The target was a Bet v I/Major latex protein domain-containing protein: MGVTCFSQEFTTSVAPSRMFKALILDSHNLIPKIVPQGIKSIEFVEGDGGGHFKYLKHRINALDIENLVYKYTLTEGDVIFDRVEKVVYEVKFETTGAGGCICKMTREYHAKGDVELRDEDIKQGKDKAMGLYKVVEEYLLANPNVYA

The starting nanobody, numbered sequentially along its chain, was: QVQLVESGGGSVQAGGSLRLSCAASGSTSSTFLYGWFRQAPGKEREGVAALNMVLGTAYYADSVKGRFTVSLDNAKNTVYLQMNSLKPEDTALYYCAATTTIPLYPGWEKGYDYWGQGTQVTVSA

This is the structural model for those sequences.
């Protein structure tokens, strides 16, 4: 049973607390309003297993508001769950020292049996995350009073 | 485990007001959202309002914005829905709900783990 881990970072001039509020604490409200139509069509359902757009809800492992850390586990969702038994996500929001933010994202894929994840699936997930963070950044820069 | 009990429902003429209460008990300190939902006869249950317990912000369906207000009394562990300028289309069975997870959106029924039994609101023309 294999574990595949990867990390990625997003750097922005937006303050860490604003990024945390937008992406974590208020994400369920904000993201559907500002994200392109394609993401809005993703339906999250528990137990489906067949749809590559489906995800029901996050099981929270840790929500650390003081240190701006969110860790959660998914055990069901889109087509990647044909190959994995769970995915553990962690995001941490740190200051750049100049008022901006370094958003550190980590994913742990826990594969079923000896199944190996495809490089394309990993890349697609990384690209979608960066795209989401960019959209949120653009919104927060255009709206400096939101989550201030 | 969270238990929710709604009260305050009743009959009122259009233009009137009602305040619904949702008394929460059990392990309530982990609650992320409290939500208010309603189900009119023959319709699907829909989200009306929600309160983010971490941010302190409220969310409202477009149909009730400016008329309904959600609030919390921490001392009583009670969530309120103040309903003003009521219309006949507000007639429904109103439910209080709570979740300890982050749902896809605040009015998403499937994102809530705990539910009350409902309180009836009837608004006559």
């Amino acid at each position: 049973m294999g574990v595949t881990c990867f990390s990625q970072e997003f750097t922005t001039s937006v303050a860490p607390s604003r990024m945390f509020k937008a992406l974590i604490l208020d994400s369920h409200n904000l993201i559907p309003k500002i994200v392109p139509q394609g993401i809005k069509s993703i339906e999250f359902v528990e137990g489906d297993g067949g749809g590559h757009f489906k995800y029901l809800k996050h099981r929270i492992n840790a929500l650390d508001i003081e240190n701006l850390v969110y860790k959660y586990t998914l055990t069901e969702g889109d087509v990647i769950f044909d190959r994995v038994e769970k995915v553990v996500y962690e995001v941490k929001f740190e200051t750049t020292g100049a008022g901006g933010c370094i958003c550190k994202m980590t994913r742990e894929y826990h594969a079923k049996g000896d199944v190996e994840l495809r490089d394309e699936d990993i890349k697609q997930g990384k690209d979608k995350a960066m795209g989401l963070y960019k959209v949120v950044e653009e919104y927060l820069l255009a709206n400096p009073n939101v989550y201030a | 485990q969270v238990q929710l009990v709604e009260s305050g429902g009743g009959s009122v003429q259009a233009g009137g007001s009602l305040r619904l209460s949702c008394a929460a008990s059990g392990s309530t300190s982990s609650t992320f959202l409290y939500g208010w939902f309603r189900q009119a006869p023959g319709k699907e249950r829909e989200g009306v309002a929600a309160l983010n317990m971490v941010l302190g912000t409220a969310y409202y369906a477009d149909s009730v914005k400016g008329r309904f207000t959600v609030s919390l009394d921490n001392a009583k562990n009670t969530v309120y829905l103040q309903m003003n300028s009521l219309k006949p289309e507000d007639t429904a069975l109103y439910y209080c709900a709570a979740t300890t997870t982050i749902p896809l959106y605040p009015g998403w029924e499937k994102g809530y783990d705990y539910w009350g039994q409902g309180t009836q609101v009837t608004v006559s023309a």

All structures and binding changes here were computational predictions, not measurements.

## Trial 1: Phe32Asn/Leu55Thr/Tyr59Phe

These substitutions changed one CDR1 residue and two in CDR2. The starting nanobody had no reliable placement on the target, so their original contacts were unknown. The variant ranked lower and was dropped. It could not be placed either, leaving no structural explanation.

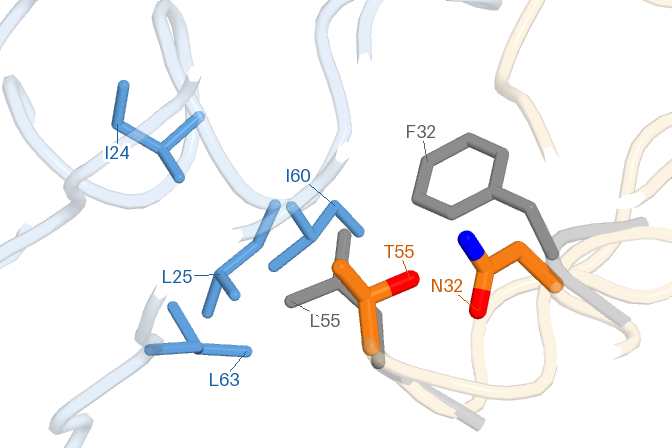
Leu55Thr and Phe32Asn near target Ile24, Leu25, Ile60 and Leu63, with the old binder overlaid on the new pose (old side chains gray, new orange, target blue). In every panel, a dashed line is a polar contact in that particular model; a bond that most other predictions lack is treated as absent in the text.

## Trial 2: Thr31Ile/Thr101Gly/Lys110Ser

Again without known contacts, CDR1 received a more hydrophobic residue and two CDR3 positions were trimmed. The combination was predicted to improve binding and became the parent sequence. A defined pose emerged, with binder Ser110 against target Tyr55 and binder Gly101 grazing target His58 and Ile60. The new Ile31 had no consistent partner, and no single substitution could be credited.

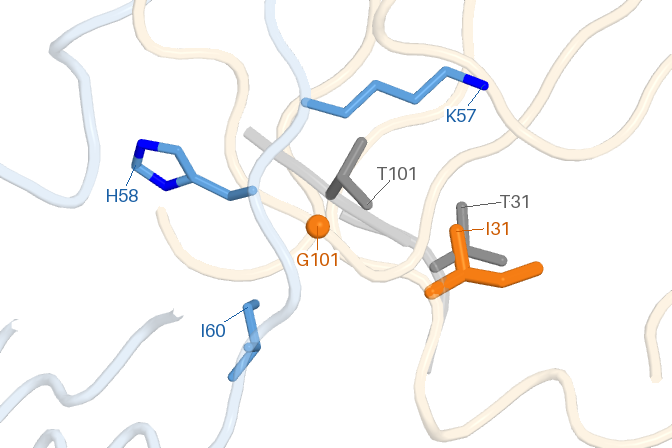
Thr101Gly and Thr31Ile, shown with target Lys57, His58 and Ile60.

## Trial 3: Tyr59His/Gly101Asn/Pro103Arg

In CDR2, Tyr59 had hydrogen-bonded to target Asp26 and rested against His28 and Asn29. In CDR3, Gly101 had brushed target His58 and Ile60, and Pro103 target His28. This variant ranked far lower and was discarded. It had no reliable pose, perhaps because histidine lacked tyrosine's reach or because removing proline loosened the loop.

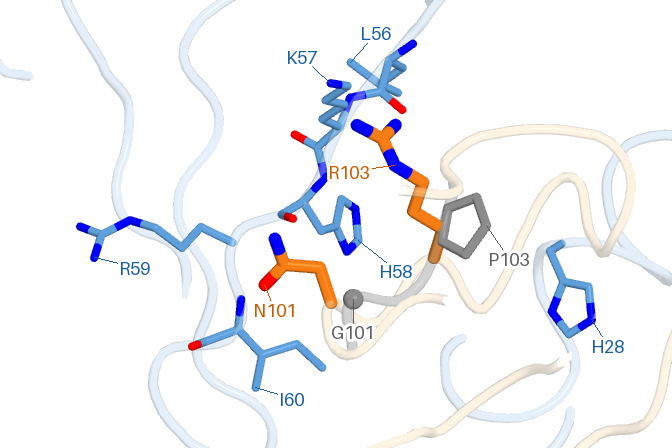
Pro103Arg and Gly101Asn overlaid on the parent's pose, near target His28 and Leu56 through Ile60.

## Trial 4: Tyr105Phe

This substitution removed the hydroxyl from CDR3 Tyr105, which lightly contacted target Lys40 and Phe53. Predicted binding was essentially unchanged, and tyrosine stayed. Phenylalanine found no consistent partner, and the hydroxyl apparently contributed little in this pose.

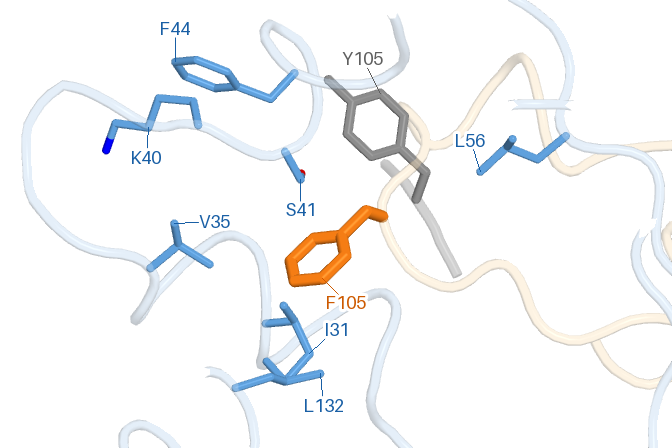
Tyr105Phe, shown with target Ile31, Lys40, Phe44 and Leu132.

## Trial 5: Pro106Arg

CDR3 Pro106, which had no persistent target contact, became a long, positively charged arginine. The variant ranked higher and took over as the parent sequence. Arg106 lay against target Lys54 and Tyr55, and the pose shifted: binder Ile102, Leu104 and Tyr105 gained contacts with target Leu63, Tyr72 and Ser27, respectively. Arginine's reach, release of proline's backbone constraint, or both may have seated the loop better.

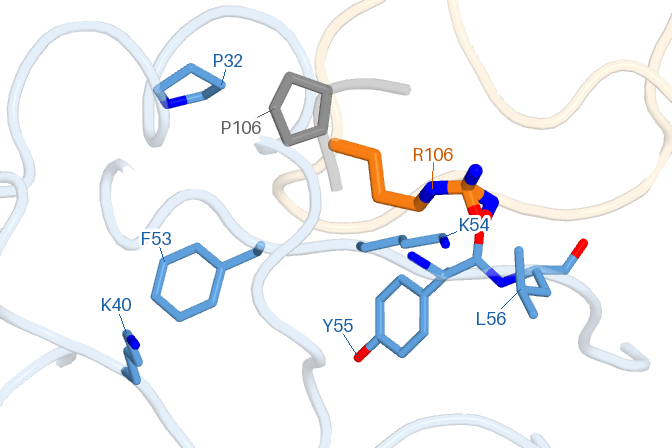
Pro106Arg, shown with target Phe53, Lys54, Tyr55 and Leu56.

## Trial 6: Val54Ile/Gly101Thr/Ser110Lys

CDR2 Val54 had sat against target Leu25 and Ile65. The other two substitutions restored starting residues in CDR3, where Gly101 skimmed target Ile60 and Ser110 no longer had a regular partner. Binding was predicted to improve, and all three were carried forward. Binder Ile54 kept valine's partners, Thr101 grazed target His58 and Ile60, and Lys110 made no lasting contact. Isoleucine's extra carbon may have filled the hydrophobic patch better, but it was not tested alone.

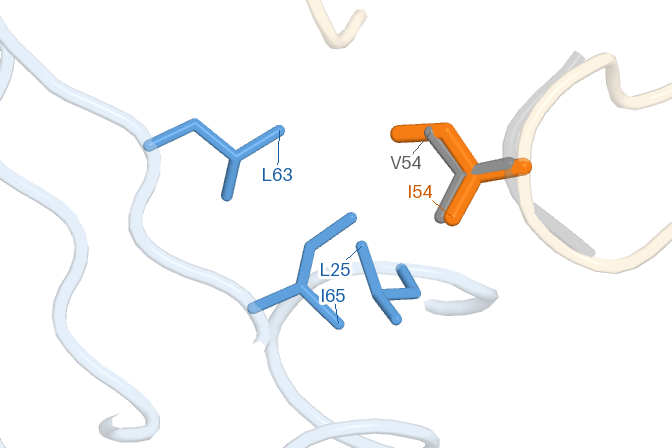
Val54Ile beside target Leu25, Leu63 and Ile65.

## Trial 7: Phe32Asn/Leu33His/Asn52Gln

CDR1 Phe32 and Leu33 had both touched target His28. Phe32 also covered target Leu25, whose backbone hydrogen-bonded with CDR2 Asn52. Replacing all three was predicted to impair binding severely, so the parent sequence stood. No dependable pose remained. Polar CDR1 residues may have suited this surface poorly, and the longer glutamine may have misplaced the hydrogen bond.

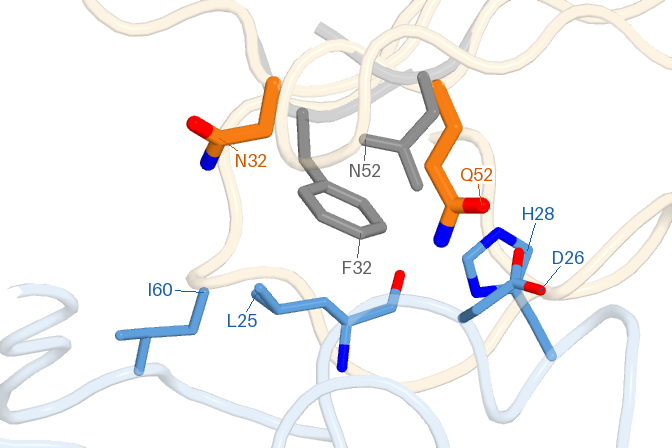
Asn52Gln and Phe32Asn overlaid on the parent's pose, near target Leu25, Asp26, His28 and Ile60.

## Trial 8: Thr101Leu/Tyr105Gln/Arg106Met

Within CDR3, Thr101 had brushed target His58 and Ile60, Tyr105 now nestled among target Ser27, Ile31, Phe44 and Leu132, and Arg106 leaned on target Tyr55. The variant ranked lower and was not kept.

Leu101 contacted target Tyr55, His58 and Ile60, while Met106 lay against target Phe44 and Leu56. Gln105 hydrogen-bonded to target Ser41 and kept Ile31 and Phe44, but lost Ser27 and Leu132. The new interactions possibly did not make up for losing the aromatic ring or the arginine.

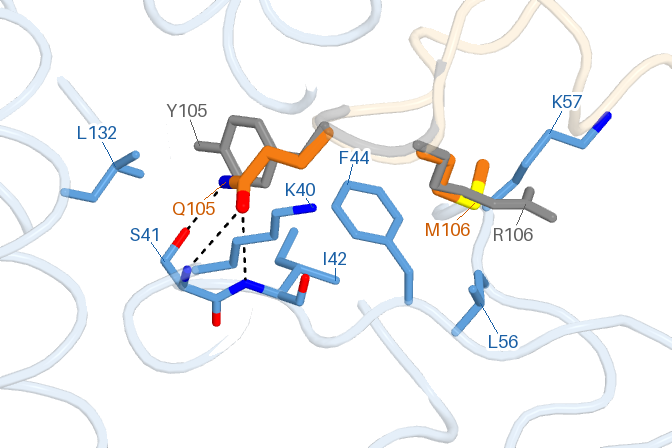
Tyr105Gln and Arg106Met, shown with target Ser41, Phe44, Leu56 and Leu132.

## Trial 9: Phe32Tyr/Ile54Val/Leu104Ile

Binder Phe32 had touched target Leu25 and His28, Ile54 target Leu25 and Ile65, and CDR3 Leu104 target Ile24, His58 and Tyr72. This chemically conservative set ranked far lower and was rejected.

Tyr32 hydrogen-bonded to target His28 and the Leu25 backbone, while binder Tyr59 lost its hold on His28. Val54 kept the same partners. Ile104 traded target Ile24 and Tyr72 for Leu56 and Lys57, and binder Ile102 also left Ile24. CDR3 gained backbone hydrogen bonds and a salt bridge from its Asp113 to target Lys57, but these probably could not replace the lost contacts.

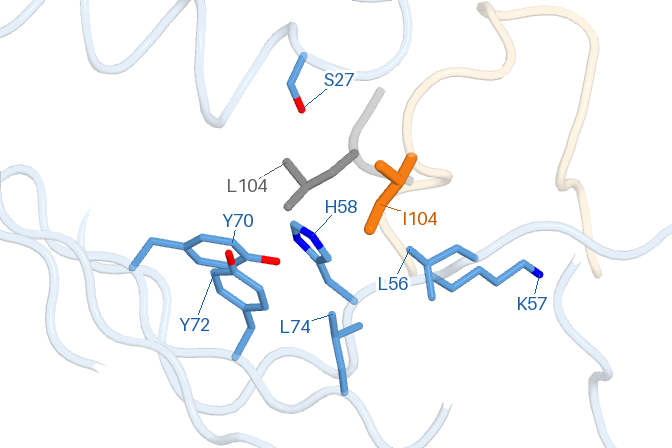
Leu104Ile, shown with target Leu56, Lys57, His58 and Tyr72.

## Trial 10: Ile54Val/Leu104Asp/Tyr105Arg

Binder Ile54, beside target Leu25 and Ile65, was shortened. Charges replaced CDR3 Leu104 and Tyr105, whose target partners included Ile24 and Tyr72, and Ile31 and Phe44, respectively. The set was predicted to impair binding greatly and was abandoned. The nanobody could no longer be placed reliably, plausibly because burying charges against nonpolar surfaces is costly.

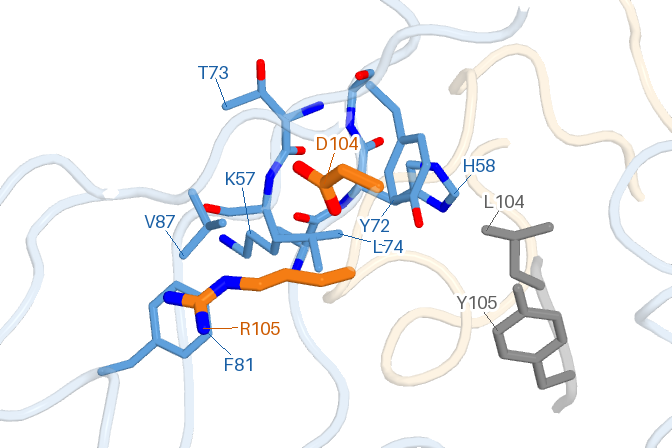
Tyr105Arg and Leu104Asp overlaid on the parent's pose, with target Lys57, His58, Tyr72 and Leu74.

## Trial 11: Ile54Leu/Ile102Leu/Tyr105Arg

CDR3 Ile102 had fitted against target Ile24, Leu63 and Tyr70, its backbone hydrogen-bonding to target His58. It changed alongside binder Ile54 and Tyr105, each on its own largely hydrophobic patch. The result ranked far lower, leaving the parent sequence in place.

Leu102 kept the hydrogen bond but lost target Ile24 and Leu63, Leu54 lost target Ile65, and Arg105 lost target Ser27 and Phe44. Binder Phe32 also left target His28 for Ile60 and Leu63. Side-chain branching may have mattered, although the arginine could equally have been responsible.

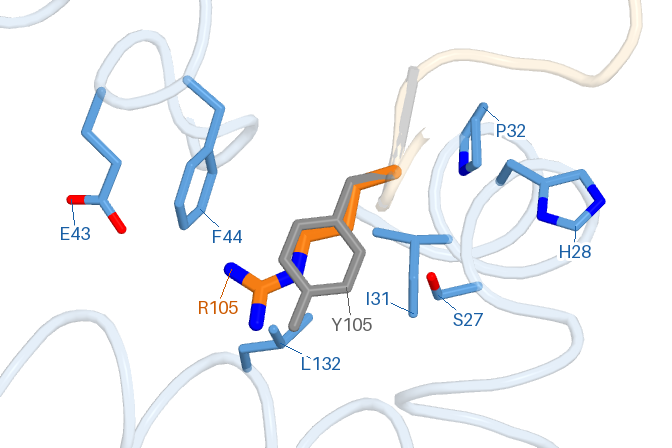
Tyr105Arg, shown with target Ser27, Ile31, Phe44 and Leu132.

## Trial 12: Ile102Leu/Leu104Val/Tyr105Thr

These three CDR3 residues had together covered a target surface including Ile24, Ile31, Phe44, Leu63 and Tyr72. Their substitution was predicted to impair binding sharply and was not adopted. Leu102 lost target Leu63, Val104 left target Ile24 and Tyr72 for Leu56, and Thr105 made only glancing contacts. The smaller side chains probably underfilled the surface, even though binder Asp113 again paired with target Lys57.

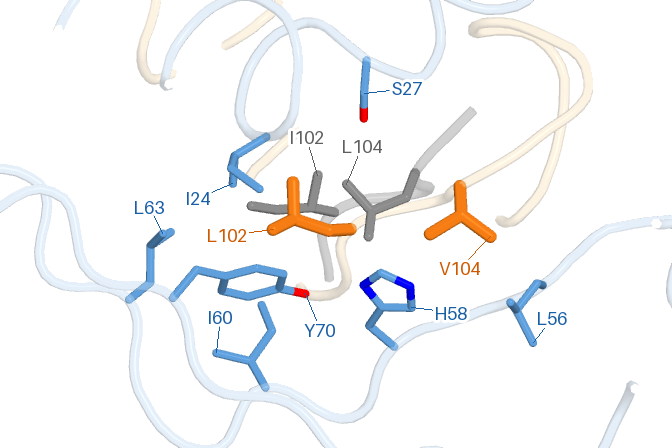
Ile102Leu and Leu104Val, shown with target Ile24, Leu56, His58, Leu63 and Tyr70.

## Trial 13: Ile54Arg/Leu104Phe/Tyr105Ile

Binder Ile54, on target Leu25 and Ile65, became charged. In CDR3, Leu104 by target Ile24 and Tyr72 gained a ring, while Tyr105 by target Phe44 lost one. Ranking far lower, the variant was set aside.

Arg54 kept both partners, but Phe104 moved to target Leu56 and Ile105 retained only target Ile31. Binder Ile102 lost target Ile24 and its hydrogen bond to His58. Hydrophobicity without a matching shape seemed insufficient in CDR3.

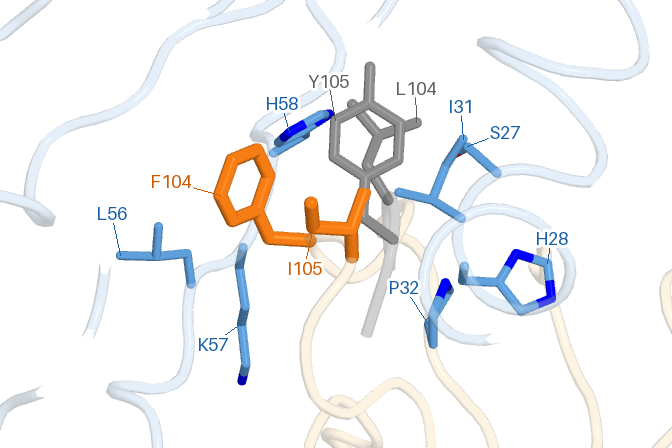
Leu104Phe and Tyr105Ile, shown with target Ile31, Leu56, Lys57 and His58.

## Trial 14: Tyr105Ile/Arg106Tyr/Trp108Gln

In CDR3, Tyr105 had occupied the target's Ile31 and Phe44 patch, Arg106 had met target Tyr55, and Trp108 had shared a main-chain hydrogen bond with target His28. These substitutions were predicted to impair binding heavily, and none was retained. The pose shifted, leaving Ile105 and Tyr106 only skimming target His28 and Gln108 without a stable partner. Binder Ile102 and Leu104 both lost target Ile24, suggesting that this stretch helped position its neighbours.

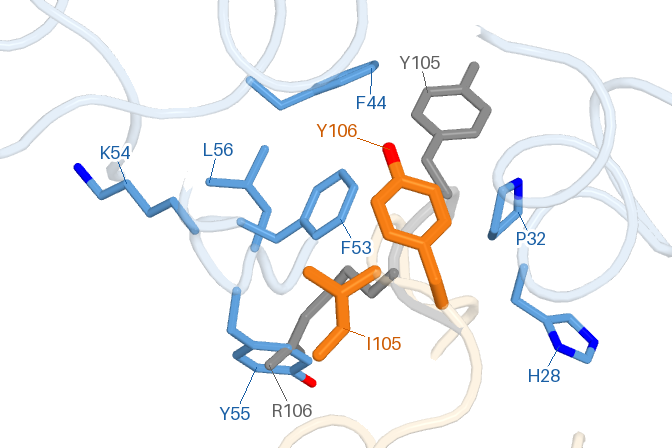
Tyr105Ile and Arg106Tyr near target His28, Phe44 and Tyr55, with the old binder overlaid on the new pose.

## Trial 15: Arg106Gly

This substitution removed the CDR3 side chain resting on target Tyr55. It ranked lower, so arginine stayed. Gly106 made only faint contacts with target His28, Pro32, Lys54 and Tyr55, although binder Lys110 now reached Tyr55. Since arginine outranked both proline and glycine, its side chain likely contributed something beyond freeing the backbone.

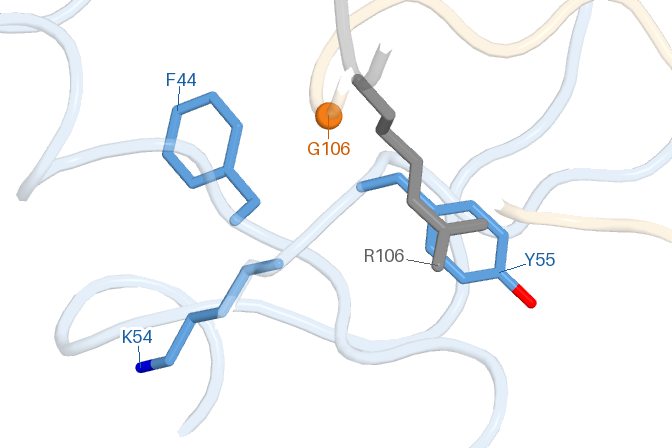
Arg106Gly, shown with target Phe44, Lys54 and Tyr55.

## The final design

The best design came from trial 6: QVQLVESGGGSVQAGGSLRLSCAASGSTSSIFLYGWFRQAPGKEREGVAALNMILGTAYYADSVKGRFTVSLDNAKNTVYLQMNSLKPEDTALYYCAATTTIPLYRGWEKGYDYWGQGTQVTVSA

It differed from the start by Thr31Ile/Val54Ile/Pro106Arg and ranked far higher, with a moderately confident predicted interface.

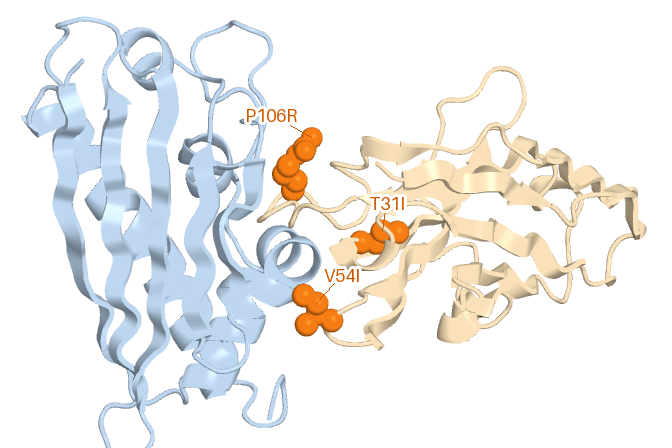
The whole final complex, with the target pale blue, the binder pale orange and side chains differing from the start as orange spheres.

The predictions favored a closely fitted CDR3: Ile102 and Leu104 as aliphatic side chains around target Ile24, an aromatic residue at 105 against target Ile31, Phe44 and Leu132, and Arg106 reaching target Tyr55. They also favored surrounding target His28 with binder Phe32, Leu33, Pro103, the hydrogen-bonding Tyr59 and the backbones of Gly107 and Trp108. Target Leu25 was met by the binder's nonpolar Ile54 and Leu55, with Asn52 hydrogen-bonding to its backbone.

The predictions disfavored polar replacements at binder positions 32 and 33, charged or smaller residues at 104 and 105, altered branching at 102 and 104, and trading hydrophobic contacts for extra hydrogen bonds or a salt bridge. Only positions 105 and 106 were varied alone, so the other preferences were inferred from contacts and combined substitutions.